Biochemist: The target is a histidine kinase from Enterobacterales, possibly a single domain: MEQITSTESQLAESFKDLGAQYASEREVLSKIYNDLSHKNNTISNKDIILALLQLLEEEKDVIKLDIYRQALEIVVQQTPDDASY

The starting binder is a nanobody: QLQLVESGGGLVQAGGSMRLSCAASGFISKYLMGWHRQAPGKQRELVAKILLDVTLYDDSVKGRFTISRDNTKNTVYLQMNSLKVEDTAVYYCAARSLSSSNPETYWGQGTQVTVSS

Computed backbone of the complex, before any changes:
């Protein structure tokens, strides 16, 4: 199964289900997804996690850092549990 | 309160290898775990971090250092290969909760790594 169409739909539906209180996090996640889609055919939650980890290292604005951390929590909660393997 | 204890540091010759361990007092599976280091007179800097199985490295150690975790032992590792004198520092384990309502970072006491030429 091609991941591009399936993964995009799954992620887009996941972002739409976020409440209004997560509007900024939704925008960040959508932007990251769109930027990655220009570089890769397949985008996973782990790709989004890596991008957020990089943003956390580069950003100095406390408000943006809080948004990135919350976005990271959202993605991690939606990532399948793989505690060992 | 999550407690972190580093071990495995010591003296090593340039070009050598060393493995650091960070034992946590509780489950670490949902923490952003990392290694930082501080050389004398310098600010603490990121070495590597890991969340789930996603890793990020500082450019200065990429290809030489490997961060890993064993969630069954609540332990994070740093495998350091091809060590250089400039890797000499106190290495600290860090854990950060992702919760926005409790965004604390927990630090270990550090372990000294000394690379001699």
């Amino acid at each position: 199964m091609e991941q591009i169409t399936s993964t995009e739909s799954q992620l887009a539906e996941s972002f739409k289900d976020l409440g209004a209180q997560y509007a900024s996090e939704r925008e960040v996640l959508s932007k990251i997804y769109n930027d990655l889609s220009h570089k890769n055919n397949t985008i996973s939650n782990k790709d989004i996690i890596l991008a957020l980890l990089q943003l956390l290292e580069e950003e100095k604005d406390v408000i943006k850092l809080d948004i990135y951390r919350q976005a990271l929590e959202i993605v991690v909660q939606q990532t399948p549990d793989d505690a060992s393997y | 309160q999550l407690q972190l204890v580093e071990s495995g540091g010591g003296l090593v010759q340039a070009g050598g290898s060393m493995r650091l361990s960070c034992a946590a007092s509780g489950f670490i599976s949902k923490y952003l775990m990392g290694w930082h280091r501080q050389a004398p007179g310098k600010q603490r800097e990121l070495v590597a971090k890991i969340l789930l199985d996603v890793t990020l490295y500082d450019d200065s150690v990429k290809g030489r250092f490997t961060i890993s975790r064993d969630n069954t032992k609540n332990t994070v590792y740093l495998q350091m290969n091809s060590l250089k004198v400039e890797d000499t520092a106190v290495y600290y384990c860090a854990a950060r909760s992702l919760s926005s309502s409790n965004p604390e970072t927990y630090w270990g006491q550090g372990t000294q790594v000394t690379v001699s030429s």

Where do they meet?

Structural biologist: On the target's helical stretches Lys46–Glu57 and Arg69–Val76, and its Thr79–Asp82 loop. The binder's CDR2 covers a hydrophobic patch around target Leu53, while CDR3 lies along the second stretch. Numbering is sequential along each chain. All structures and outcomes here are computed and would need experimental confirmation.

Biochemist: Call the best design so far the reference. Where does Leu98→His with Ser99→Lys, in CDR3, land against it?

Structural biologist: Above it, by prediction, so both carry forward. His98 keeps target Glu73 and Val76 but loses Leu72. Lys99 rests against Glu73, and binder Ser100 gains a hydrogen bond there. Polar partners may suit that acid, though neither substitution is isolated.

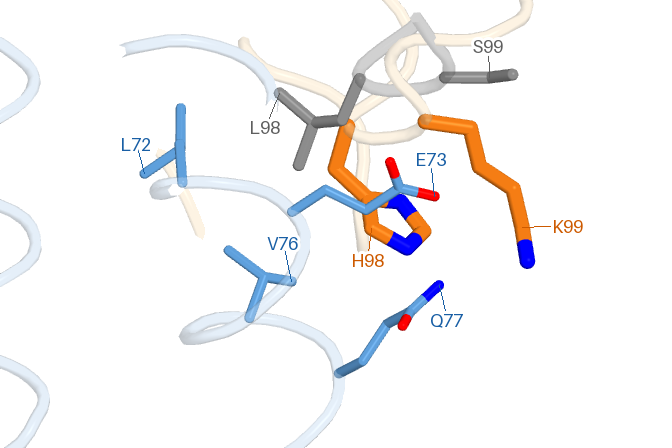
Leu98→His and Ser99→Lys near target Glu73, with old side chains gray, new ones orange and target residues blue. Here and below, any dashes link polar atoms that lie close in one sampled model; the text counts only contacts that most of the models share.

Biochemist: Is Lys30→Met in CDR1 with Leu51→Gln in CDR2 favourable?

Structural biologist: No, it is predicted to be strongly unfavourable, with no reliable placement. In the reference, both positions touch target Val76, and Leu51 also meets Ile49, Leu53 and Leu72. Polar glutamine probably suits that greasy patch poorly.

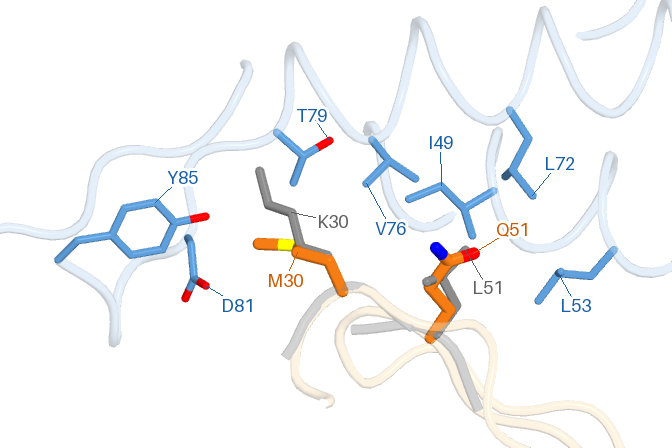
Lys30→Met and Leu51→Gln, overlaid on the reference pose, near target Leu53 and Val76.

Biochemist: Gain or loss for Asp53→Tyr in CDR2, with Arg96→Glu and Lys99→His in CDR3?

Structural biologist: A predicted loss. Asp53 only grazes target Lys46, whereas Tyr53 reaches Asp82, Ala83 and Ser84, and His99 hydrogen-bonds to Glu73. But position 96 leaves target Arg69, and binder Lys49 releases Leu53, perhaps outweighing those additions.

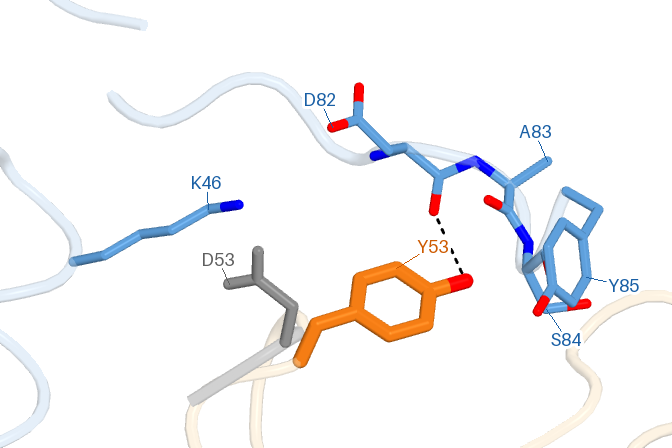
Asp53→Tyr near target Asp82, Ala83 and Ser84.

Biochemist: Where does Leu51→Ile alone land?

Structural biologist: Above the reference in the predictions, and it is kept. Isoleucine retains target Leu53 and Val76 but drops Ile49 and Leu72, while binder Lys30 and Leu52 gain contacts with the target loop. Its branching may seat the neighbouring residues better.

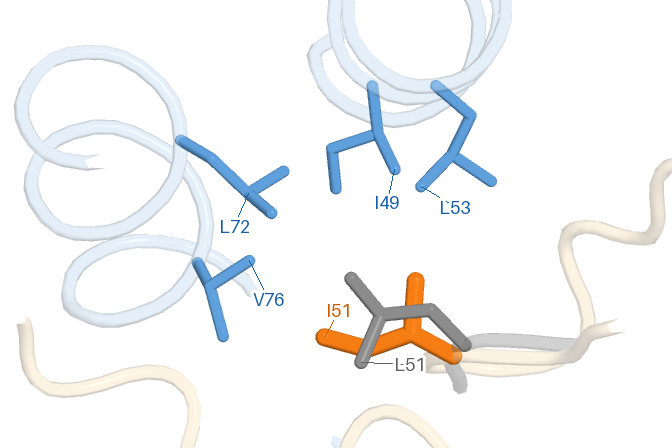
Leu51→Ile among target Ile49, Leu53, Leu72 and Val76.

Biochemist: Is Ser29→Asn in CDR1, with Leu52→Met and Leu56→Ile in CDR2, favourable?

Structural biologist: No, it is computed to be far worse. In the reference, Ser29 hydrogen-bonds to target Asp81, Leu52 touches Thr79 and Asp81, and Leu56 covers Leu53 and Gln54. The variant has no trustworthy pose to show what fails.

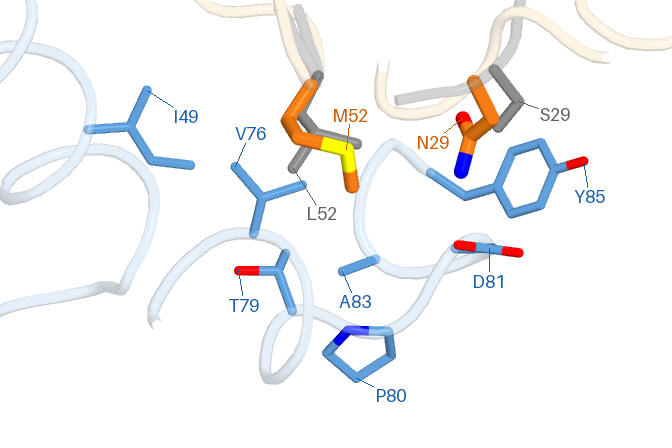
Leu52→Met and Ser29→Asn near target Thr79 and Asp81.

Biochemist: Are Leu52→Lys, Asp53→Gly and His98→Leu a gain or a loss?

Structural biologist: A predicted gain, and all three enter the reference. Lys52 lies along target Ile49, Val76 and Thr79, bonds to the Thr79 backbone and forms a salt bridge with Asp81, which leucine cannot. Position 53 remains almost free. Leu98 regains target Leu72 and adds a backbone hydrogen bond to Arg69.

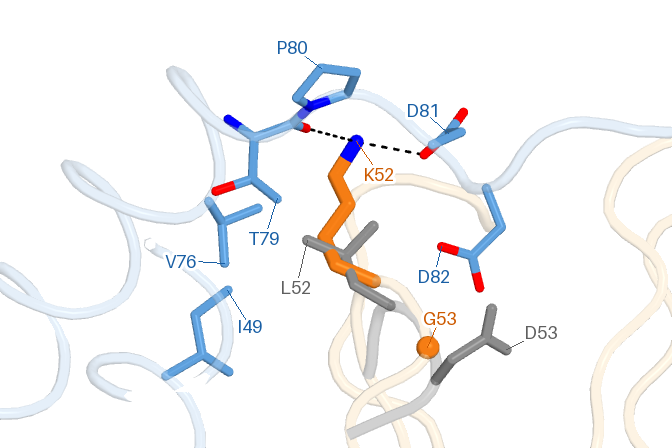
Leu52→Lys and Asp53→Gly near target Thr79, Asp81 and Asp82.

Biochemist: Where does Val54→Tyr in CDR2, with Ser97→Glu and Leu98→Ile in CDR3, land?

Structural biologist: Far below, as modelled, without a dependable pose. Val54 normally nestles against target Lys46, Ile49 and Leu50, where tyrosine may be too bulky. Ser97 hardly meets Arg69, but changing the well-connected Leu98 could also matter.

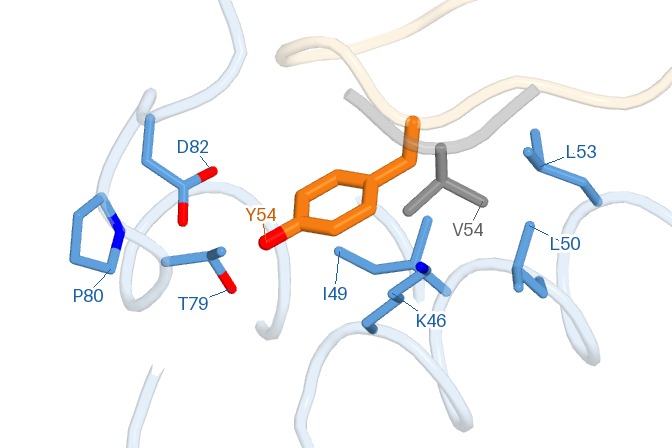
Val54→Tyr near target Lys46, Ile49 and Leu50.

Biochemist: Is Lys99→Ser alone favourable?

Structural biologist: It is predicted to be neutral, so Lys99 stays. Either residue only brushes target Arg69 and Glu73, suggesting that the charge adds little here.

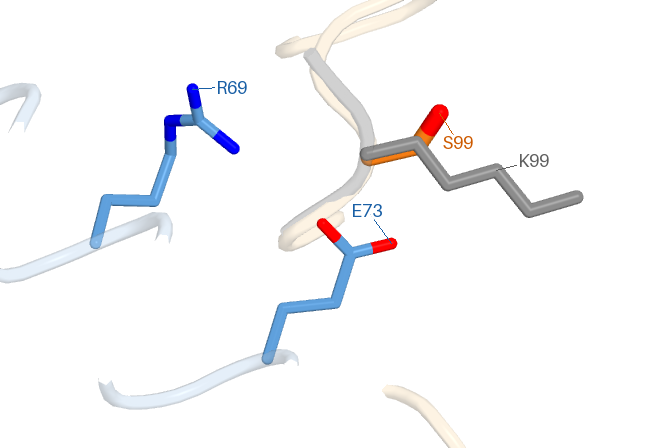
Lys99→Ser beside target Arg69 and Glu73.

Biochemist: Gain or loss for Lys52→Leu, Leu56→Phe and Lys99→Ala?

Structural biologist: A large computed loss. Phe56 adds target Leu50 and Ala99 stays peripheral, but Leu52 lacks the bonds to Asp81 and Thr79, the likeliest cost.

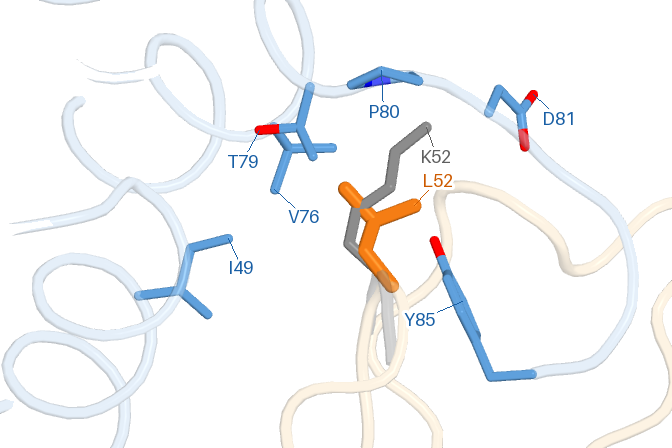
Lys52→Leu near target Val76, Thr79 and Asp81.

Biochemist: Where does Lys52→Leu with Lys99→Ser land?

Structural biologist: Far below, by prediction. Leu52 gains a backbone hydrogen bond to target Lys46 but loses the salt bridge, and CDR3 loses its hydrogen bonds to Arg69. Since Ser99 alone is neutral, suspicion falls on position 52.

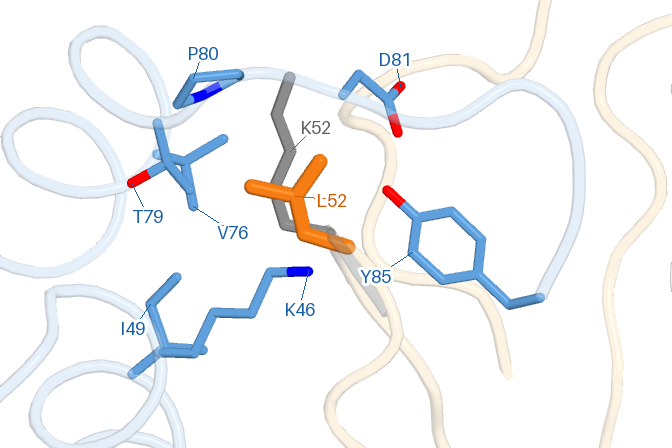
Lys52→Leu near target Lys46, Thr79 and Asp81.

Biochemist: Is Ser29→Tyr, with Lys52→Tyr and Thr55→Ile in CDR2, favourable?

Structural biologist: No, the prediction is strongly unfavourable and gives no convincing complex. Ser29 and Thr55 only skim target Asp81 and Leu50 in the reference, so losing Lys52 is a plausible cause, though added bulk may contribute.

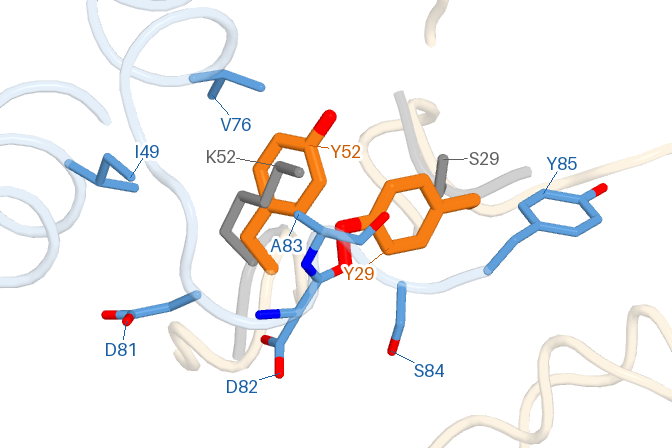
Lys52→Tyr and Ser29→Tyr near target Val76 and Asp81.

Biochemist: Gain or loss for Leu32→Ile in CDR1, with Ile51→Val and Lys99→Ala?

Structural biologist: A modelled loss. Ile32 keeps target Leu53 and adds Leu72, and position 99 remains marginal. Val51 no longer reaches target Val76, so it may be too short.

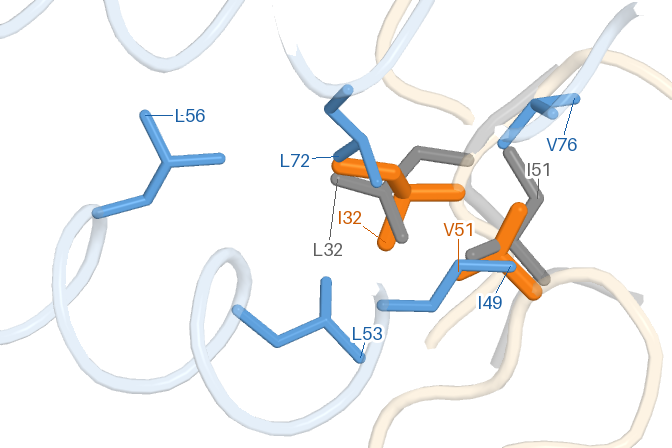
Ile51→Val and Leu32→Ile near target Leu53, Leu72 and Val76.

Biochemist: Where does Lys52→Leu land by itself?

Structural biologist: Far below in the predictions, and this step isolates the lysine. Leucine still touches target Val76, Thr79 and Asp81, but the salt bridge and Thr79 hydrogen bond vanish. This acidic loop apparently needs a charged partner as well as packing.

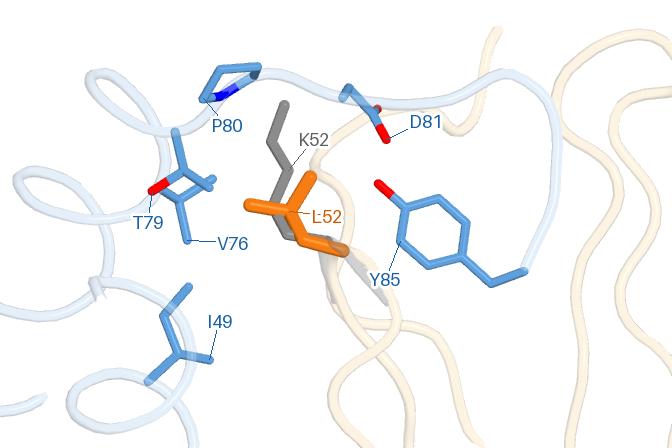
Lys52→Leu near target Ile49, Thr79 and Asp81.

Biochemist: Are Lys52→Arg, Val54→Asp and Leu98→Tyr favourable?

Structural biologist: No, they are computed to be much worse, with no settled pose. Aspartate brings charge to a position facing target Ile49 and Leu50, and larger residues replace those against Asp81 and Leu72. Arginine cannot be judged separately.

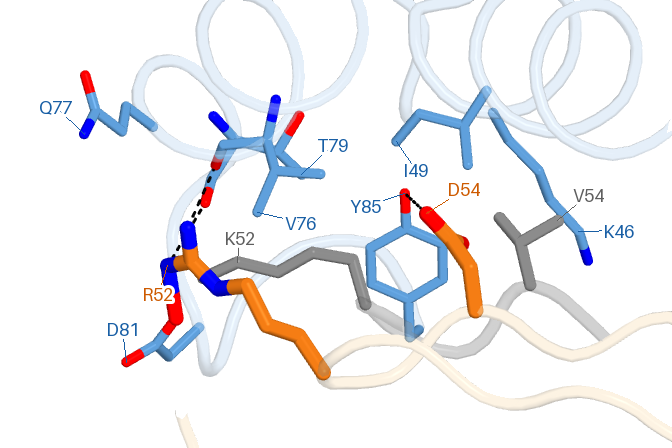
Lys52→Arg and Val54→Asp near target Lys46, Ile49 and Asp81.

Biochemist: Gain or loss for Leu98→Arg with Ser100→Gln in CDR3?

Structural biologist: A large predicted loss. Arg98 forms a salt bridge with target Glu73 but abandons Arg69, Leu72 and Val76. Gln100 touches Gln70 without serine's hydrogen bonds to it and Arg69. One charge pair seems poor compensation.

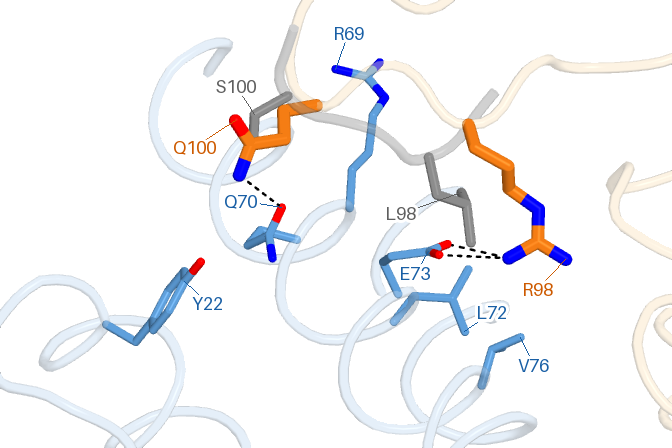
Leu98→Arg and Ser100→Gln near target Arg69, Gln70 and Glu73.

Biochemist: Where does Ile51→Leu with Leu56→Ile land?

Structural biologist: Far below, as computed. Leu51 regains target Ile49 and Leu72, and Ile56 trades Gln54 for Leu50. However, binder Leu46 loses target Glu57 and binder Lys49 loses target Leu53, suggesting a poorer seating on that helix.

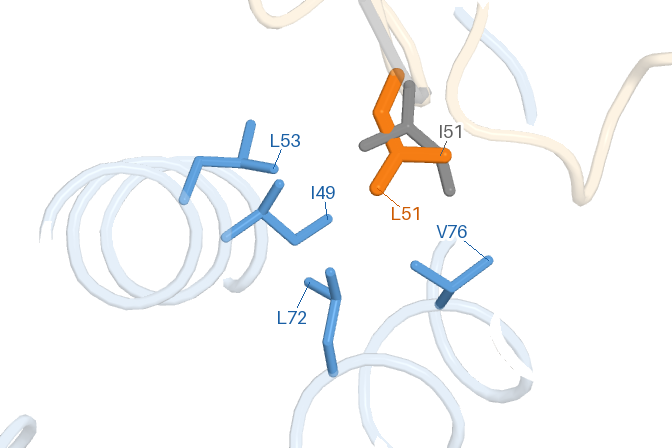
Ile51→Leu near target Ile49, Leu53 and Leu72.

Biochemist: Are Ile51→Leu, Lys99→Ser and Ser100→Pro favourable?

Structural biologist: No, strongly unfavourable by prediction. Leu51 picks up target Ile49 and Leu72 but loses Leu53, while Ser99 stays marginal. Proline lacks serine's hydroxyl, and position 100's bonds to Arg69 and Gln70 disappear. Either loss could matter.

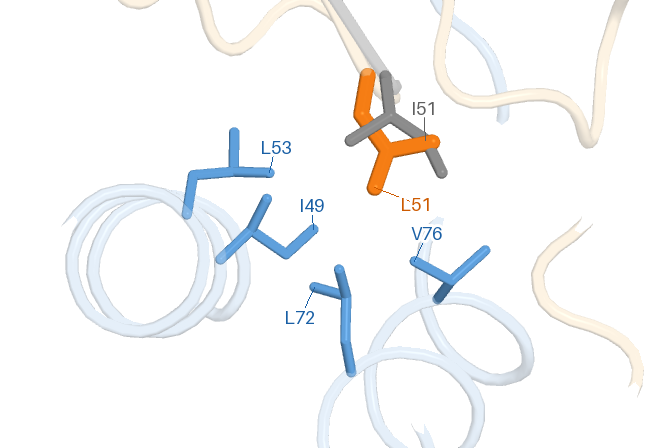
Ile51→Leu near target Leu53, Leu72 and Val76.

Biochemist: Gain or loss for Ser29→Arg, Gly53→Lys and Lys99→Tyr?

Structural biologist: A large modelled loss. All three positions start with little contact. Arg29 pairs with target Asp81, Tyr99 meets Gln77, and Lys53 finds no steady partner. Binder Leu98 and Ser100 lose their hydrogen bonds to Arg69, which may explain part of the drop.

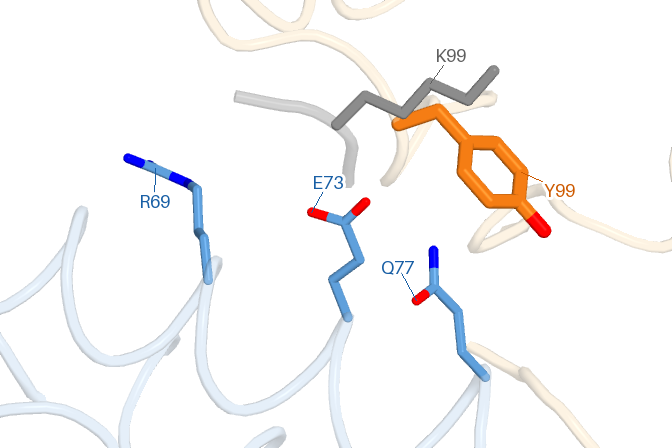
Lys99→Tyr near target Arg69, Glu73 and Gln77.

Biochemist: Which design is best overall?

Structural biologist: The one from step six, predicted to be far better than the start. It carries Leu51→Ile, Leu52→Lys, Asp53→Gly and Ser99→Lys: QLQLVESGGGLVQAGGSMRLSCAASGFISKYLMGWHRQAPGKQRELVAKIIKGVTLYDDSVKGRFTISRDNTKNTVYLQMNSLKVEDTAVYYCAARSLKSSNPETYWGQGTQVTVSS

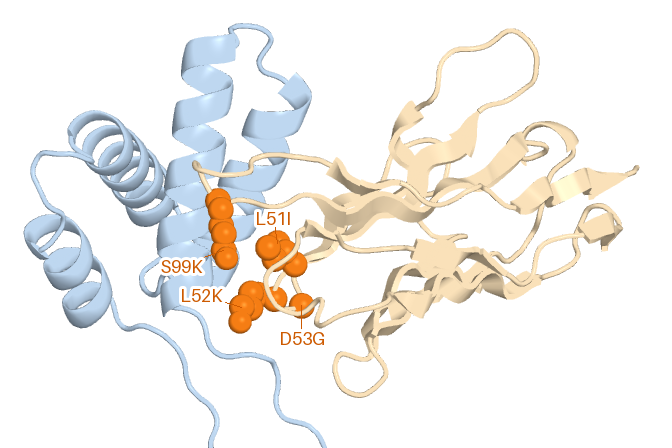
The final complex, with the target pale blue, the binder pale orange and side chains that differ from the start as orange spheres.

Biochemist: What does this target want from a binder?

Structural biologist: The predictions most clearly favour lysine at binder position 52, reaching target Asp81, and isoleucine at 51, against target Leu53 and Val76. Single substitutions support both.

Combined substitutions suggest keeping binder Val54, Leu56 and Leu98 as aliphatic side chains on the helices, and a small, polar Ser100 for target Arg69 and Gln70. Binder Lys49 pairs with target Glu57 but is never varied, while position 99 accepts lysine or serine.

The predictions disfavour leucine at 52 and, less certainly, polar or shorter residues at 51, bulk or charge at 54, and new salt bridges that come at the expense of CDR3's hold on target Arg69.